Engineer: The target is a tail assembly chaperone: MATDYTTPEGQVRLIIGDLDEGKRLFGDSELQGFLKLCNGSIKRAAADALDTIASSEALLSKKITTQDRSADGPAVADALRKHAEALRKRAAEEEAEANEDPFFEAFNFTPARSAEGEEAR

The starting design is an 87-residue minibinder: SNNFLKKAAALKSKKEIMEIFLEVEEEVKQAAIQLYIMRKEGFDEKLAKEEFRKVLEKNLEIVELFPERPRAQYIIAIIEKGLKKLQ

Co-folded model of the target and the binder:
Amino acid sequence: MATDYTTPEGQVRLIIGDLDEGKRLFGDSELQGFLKLCNGSIKRAAADALDTIASSEALLSKKITTQDRSADGPAVADALRKHAEALRKRAAEEEAEANEDPFFEAFNFTPARSAEGEEAR
Amino acid sequence: SNNFLKKAAALKSKKEIMEIFLEVEEEVKQAAIQLYIMRKEGFDEKLAKEEFRKVLEKNLEIVELFPERPRAQYIIAIIEKGLKKLQ
Repeated sequence: MATDYTTPEGQVRLIIGDLDEGKRLFGDSELQGFLKLCNGSIKRAAADALDTIASSEALLSKKITTQDRSADGPAVADALRKHAEALRKRAAEEEAEANEDPFFEAFNFTPARSAEGEEAR
Repeated sequence: SNNFLKKAAALKSKKEIMEIFLEVEEEVKQAAIQLYIMRKEGFDEKLAKEEFRKVLEKNLEIVELFPERPRAQYIIAIIEKGLKKLQ
């Protein structure tokens, strides 16, 4: 069955390079978990997935299977962590741009007041 | 009528309800940002709008479990305005 790369899960797969259906690093439910933890942010979910690969000997080994013997795990893990940080930086930039657009600014909910003993105003 | 969910909602503490609202707000905000990104990058706008609509509708159902809360009424108004703009 062909992967649907237009879904949020599919877009995370595209970003992290998890494209080989025979050697998948993550199942759909795991990517859905990353997306839930990141409240739907595709780039932030991809960043968390990359950090998870970088911190897992098993996942890192799967990621390296096509590299020559001169590649090493620490170097690949470091590159994944740098990629994750770049994704988070880009996500923050896109969020800031969206917050300035009149239509999308409406979804910047005002903070609830924490000092009141009740729900916001 | 979803009586099971309404009964579960009635058991929530004020703190739990505020945590639900924060989660709704973050999910709606991130979905709006994703729609912005997809429109800017030239992706299929109809599909992007449909995904945003689903997030809005799901979260509207959740917030409407607490219709007496002023915060819920605020969130509902924003979500309903967004749904109108997606028509």

Where do they meet?

Analyst: All structures and binding changes here are computed, not measured. The binder's second, third and fourth helices gather around target F103, F104, F107 and F109. The second helix also reaches target N39 to I42 and an acidic stretch carrying E94, E95 and E97. Each step is compared with the reference, the best design so far.

Engineer: Would I37W+K40H count as affinity maturation?

Analyst: No, predicted affinity erodes. In the reference's second helix, I37 rests against target E94 and K40 forms a salt bridge with target E97. The variant cannot be placed reliably, so crowding by tryptophan and loss of the charge pair are only possible explanations.

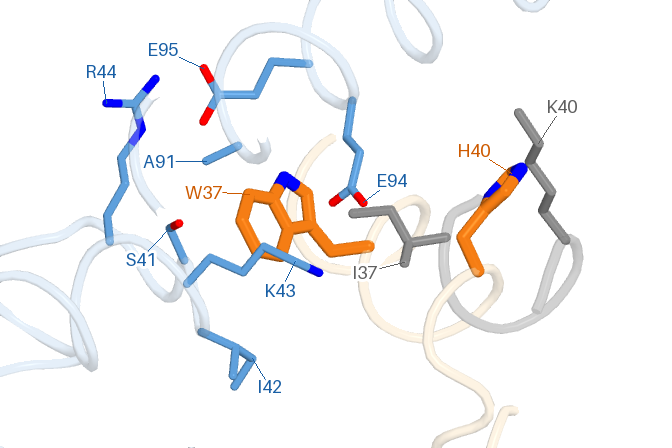
I37W+K40H near target K43, E94 and E95, with old side chains gray, new ones orange and target residues blue. Here and below, any dashes link polar atoms that lie close in one sampled model; the text follows the consensus of the predictions, so the two can differ.

Engineer: Does E25Y+R69K+R71L gain or lose affinity?

Analyst: It loses predicted affinity. Binder E25 originally touches target F109, loop residue R69 has no steady partner, and R71 hydrogen-bonds to target T110. Leucine's side chain cannot make such bonds, but the new arrangement is too uncertain to assign blame.

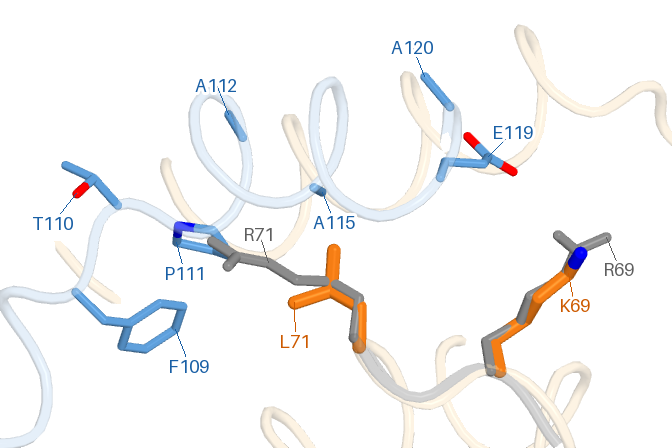
R71L and R69K beside target T110, A112 and E119.

Engineer: Could V28F+Y74S+K85W give a tighter hold?

Analyst: No, the modelled hold is far looser. Binder V28 sits against target F107 and F109, Y74 against target F109 and T110, and K85 against target F103. Resizing all three may spoil the fit around these rings, though no dependable structure shows how.

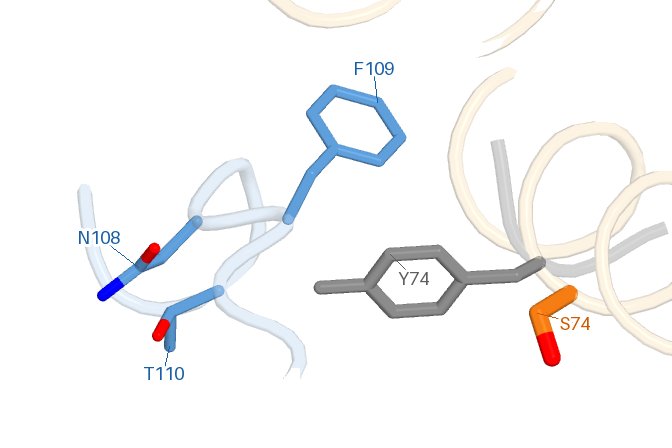
Y74S with target N108, F109 and T110.

Engineer: Suppose someone swaps in P70N+Y74A+I78M. Is that an upgrade?

Analyst: No, a predicted downgrade. All lie in the binder's fourth helix, where P70 has no steady contact and I78 meets target F107 and F109. Alanine removes the tyrosine side chain that bonds to target T110. Where this variant sits is unresolved.

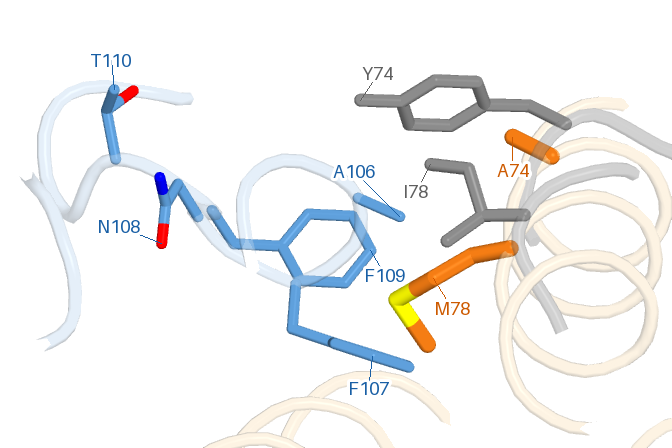
I78M and Y74A near target F107, F109 and T110.

Engineer: Is A32I+Y36W+Y74G stronger or weaker than the reference?

Analyst: Weaker, by prediction. Binder A32 lies against target F107, and Y36 against target E97, A98, D101 and F104. Larger replacements might crowd these spots, while glycine removes the binder's Y74 ring and could loosen its helix. Without a reliable placement, that remains inference.

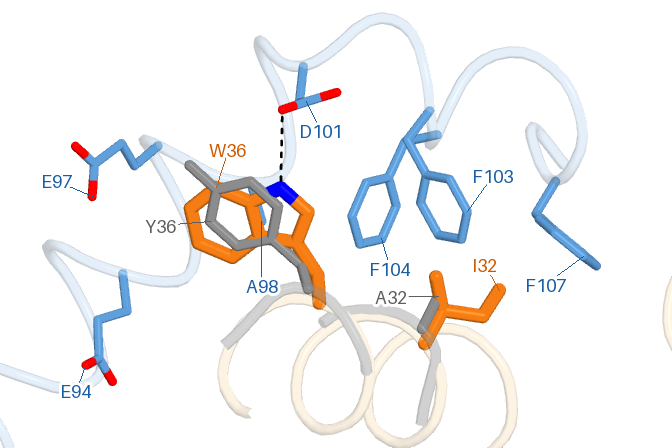
Y36W and A32I among target E97, A98, F104 and F107.

Engineer: Would L35Y+R69N mature affinity?

Analyst: No, predicted affinity stays about flat. Tyrosine at binder position 35 keeps leucine's contact with target F104 and adds F103, while binder position 69 remains unengaged. Binder M18 loses target E119. Reaching another ring brings no evident net benefit.

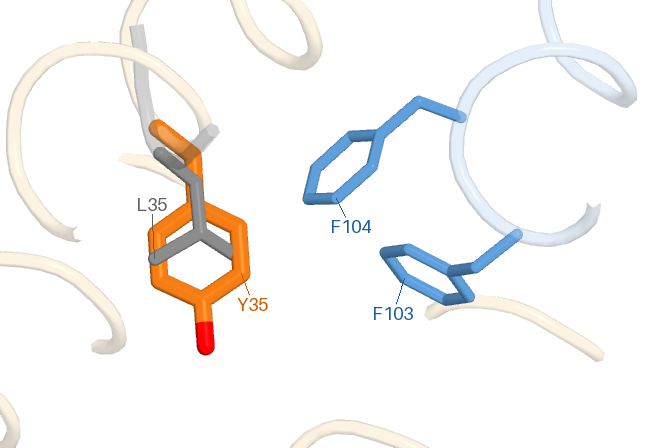
L35Y beside target F103 and F104.

Engineer: Tell me whether K14N+F21K gains or loses affinity.

Analyst: Neither; computed affinity is essentially unchanged, so the start remains the reference. In the binder's second helix, K14 only grazes target E118 and E119, whereas N14 meets target R121. Neither residue at binder position 21 makes steady contact, and target E119 trades binder M18 for P70.

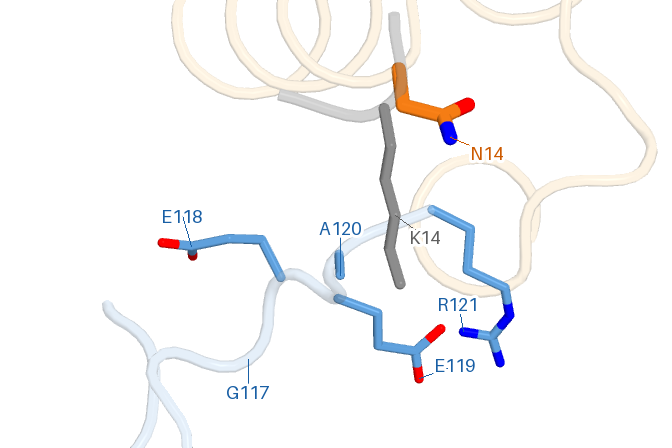
K14N near target E118, E119 and R121.

Engineer: Could E26L+Y74V tighten the hold?

Analyst: Yes, a tighter hold is predicted, and this becomes the reference. Binder L26 touches target N39 as glutamate does, but without the charge, and binder K29 gains target N108. Valine gives up tyrosine's contacts with target F109 and T110. Shedding a negative charge may suit this acidic target, but the contacts do not clearly explain the gain.

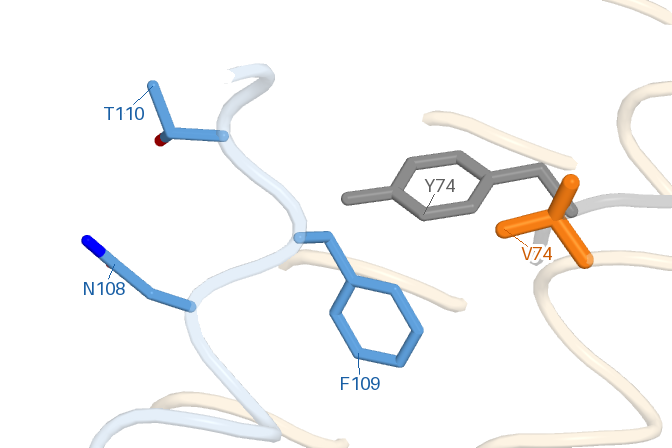
Y74V with target N108, F109 and T110.

Engineer: Suppose Q34N+I37S goes in. Is that an upgrade?

Analyst: Yes, a predicted upgrade, and both carry forward. Binder Q34 only brushes target Q11 and I42, while the shorter N34 hydrogen-bonds to the backbone of target G40 and I42. Serine replaces isoleucine's packing against target E94 with hydrogen bonds to target K43 and E94. Binder K29 also gains a salt bridge with target E95. Short polar side chains appear to suit this patch, though neither substitution is tested alone.

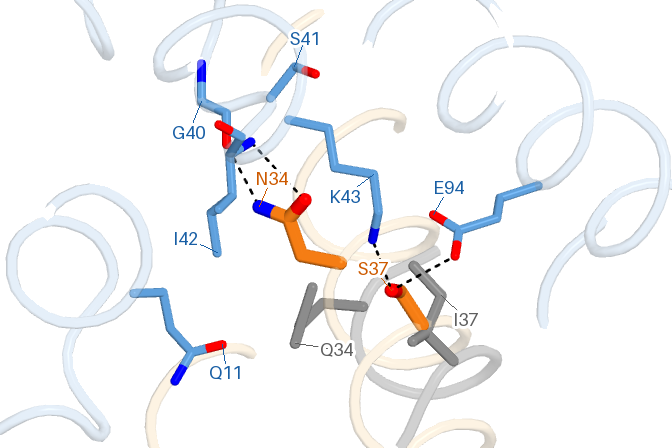
Q34N+I37S among target G40, I42, K43 and E94.

Engineer: Is E25D+S37D+I78V stronger or weaker than that reference?

Analyst: Far weaker in the prediction, with no trustworthy placement. Binder E25 and I78 both touch target F109, and both get shorter. Aspartate also puts a negative charge where binder S37 bonds to target E94, so repulsion is plausible.

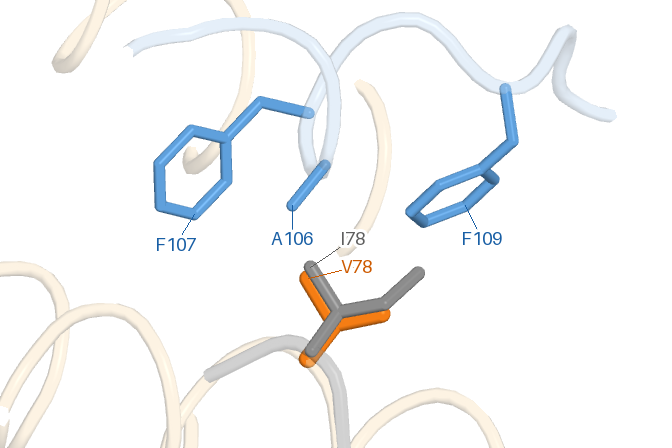
I78V beside target A106, F107 and F109.

Engineer: Would E25R+Q30M be affinity-maturing?

Analyst: No, predicted affinity erodes sharply. Binder R25 keeps the contact with target F109 and adds a bond to its backbone, while M30 meets target N39, G40 and S41 just as glutamine does. Binder L26 loses target N39, and binder I33 loses target E94. These modest shifts hardly explain so large a drop.

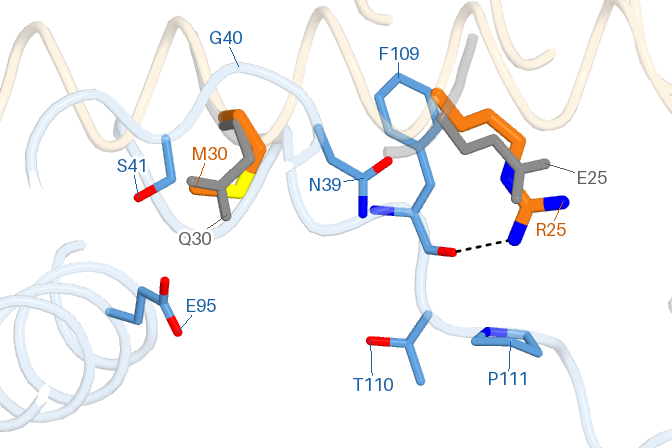
Q30M and E25R near target N39, G40, S41 and F109.

Engineer: Does E51A+V74Y+I78T gain or lose affinity?

Analyst: It gains predicted affinity and becomes the reference. Restored binder Y74 meets target F109 and hydrogen-bonds to T110, and binder R71 regains the target's T110 backbone and A112. Binder T78 retains target F107 and F109, while position 51, in the third helix, shifts from target P8 to T6. Renewed bonding to the target loop may outweigh losses such as binder K29's salt bridge, but the three substitutions cannot be separated.

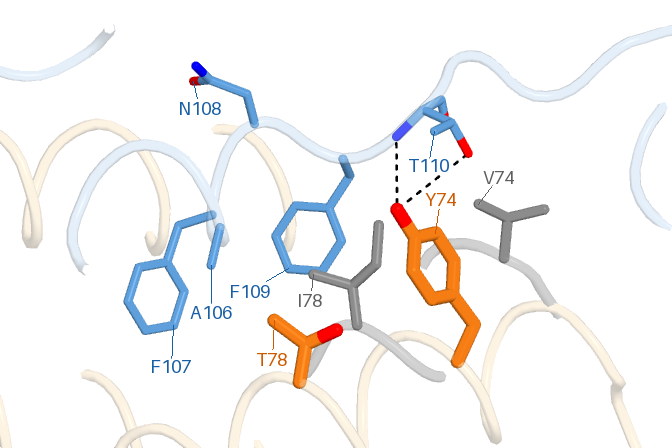
I78T and V74Y beside target F107, F109 and T110.

Engineer: Could Q30H+F52W+R69H make the hold tighter?

Analyst: No, it is expected to be much looser. Binder Q30 touches target G40 and S41, whereas H30 bonds to the backbone of target C38 and N39. In the third helix, W52 adds target F104 to phenylalanine's partners, F103 and F107. Binder position 69 loses a glancing contact with target E119, and binder E41 stops packing against target K43. The added contacts make this decline hard to explain.

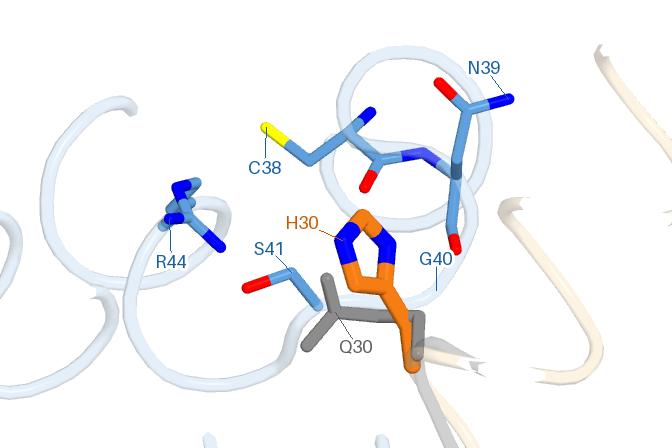
Q30H near target C38, N39, G40 and S41.

Engineer: Would swapping in E25F+K85I be an upgrade?

Analyst: No, a large predicted downgrade. Binder F25 keeps target F109 and adds N108, and I85 keeps target F103. Elsewhere, binder A32 slides from target F107 to F104, L35 loses target F104, and Y36 loses target A98. Replacing these charged residues with hydrophobic ones may disturb the central packing.

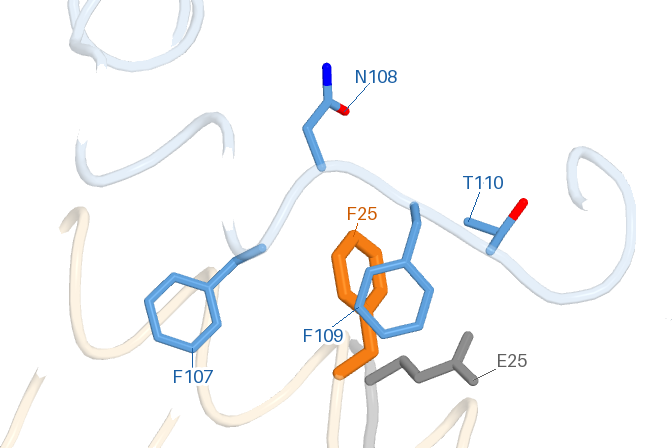
E25F with target F107, N108 and F109.

Engineer: Is E41H+F52V+Y74V a stronger or weaker binder than the reference?

Analyst: Much weaker, as modelled. Binder E41 forms salt bridges with target K43 and R90, whereas histidine only skims target K43 and E94. Neither valine makes steady contact, leaving target F103 and F107 without binder F52, and target F109 and T110 without binder Y74. Since Y74V also appears in an improved variant, the other substitutions or the changed background may matter more.

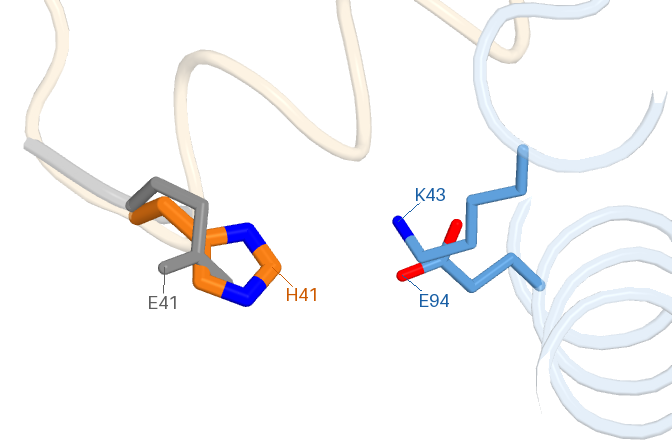
E41H near target K43 and E94, with the old binder laid onto the new pose.

Engineer: Would S37T+F43I+R71M mature affinity?

Analyst: No, computed affinity falls steeply. Threonine adds a methyl group where binder S37 bonds to target K43 and E94. Isoleucine removes the binder loop's ring from against target Y5, Q11 and L14, and methionine cannot reproduce arginine's bond to target T110. Any could matter, as the variant's placement is uncertain.

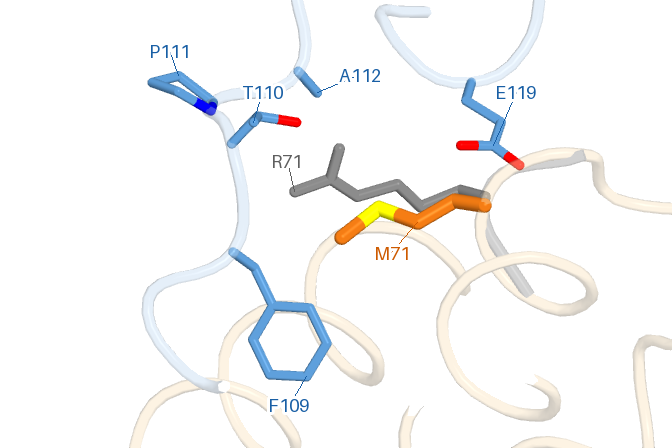
R71M near target T110 and A112, with the variant laid onto the earlier design's pose.

Engineer: Which design is best overall?

Analyst: The one carrying E26L+Q34N+I37S+E51A+I78T, with binder Y74 restored. Its predicted binding is far better than the start's, and its interface is modelled with confidence.

Its sequence is: SNNFLKKAAALKSKKEIMEIFLEVELEVKQAAINLYSMRKEGFDEKLAKEAFRKVLEKNLEIVELFPERPRAQYIIATIEKGLKKLQ

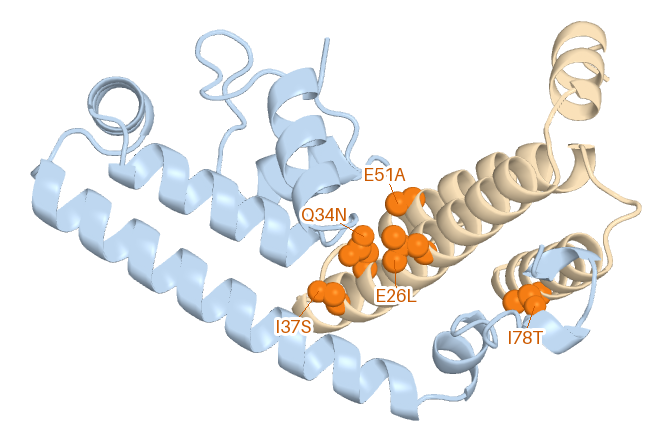
The whole final complex, with the target pale blue, the binder pale orange and side chains that differ from the start as orange spheres.

Engineer: What does this target want from a binder?

Analyst: The predictions favor mostly hydrophobic cover for target F103, F104, F107 and F109, supplied by binder V28, A32, L35, Y36, F52 and I75, with threonine accepted at 78. Beside that core, they favor tyrosine at binder position 74 and arginine at 71 to hydrogen-bond to target T110, although the tyrosine is dispensable in one combination.

At the polar patch, they favor short hydrogen-bonding side chains: binder N34 for the backbone of target G40 and I42, and binder S37 for target K43 and E94. Binder E41 offers an acid to target K43 and R90, and binder F43 a ring to target Y5, Q11 and L14.

They disfavor combinations that enlarge binder positions 28, 32 or 36, put bulk or negative charge at 37, or replace E25, Q30, F52, R71 or K85. Those substitutions all come in groups, so each warning is tentative. Extra contacts alone are a poor guide to predicted affinity here.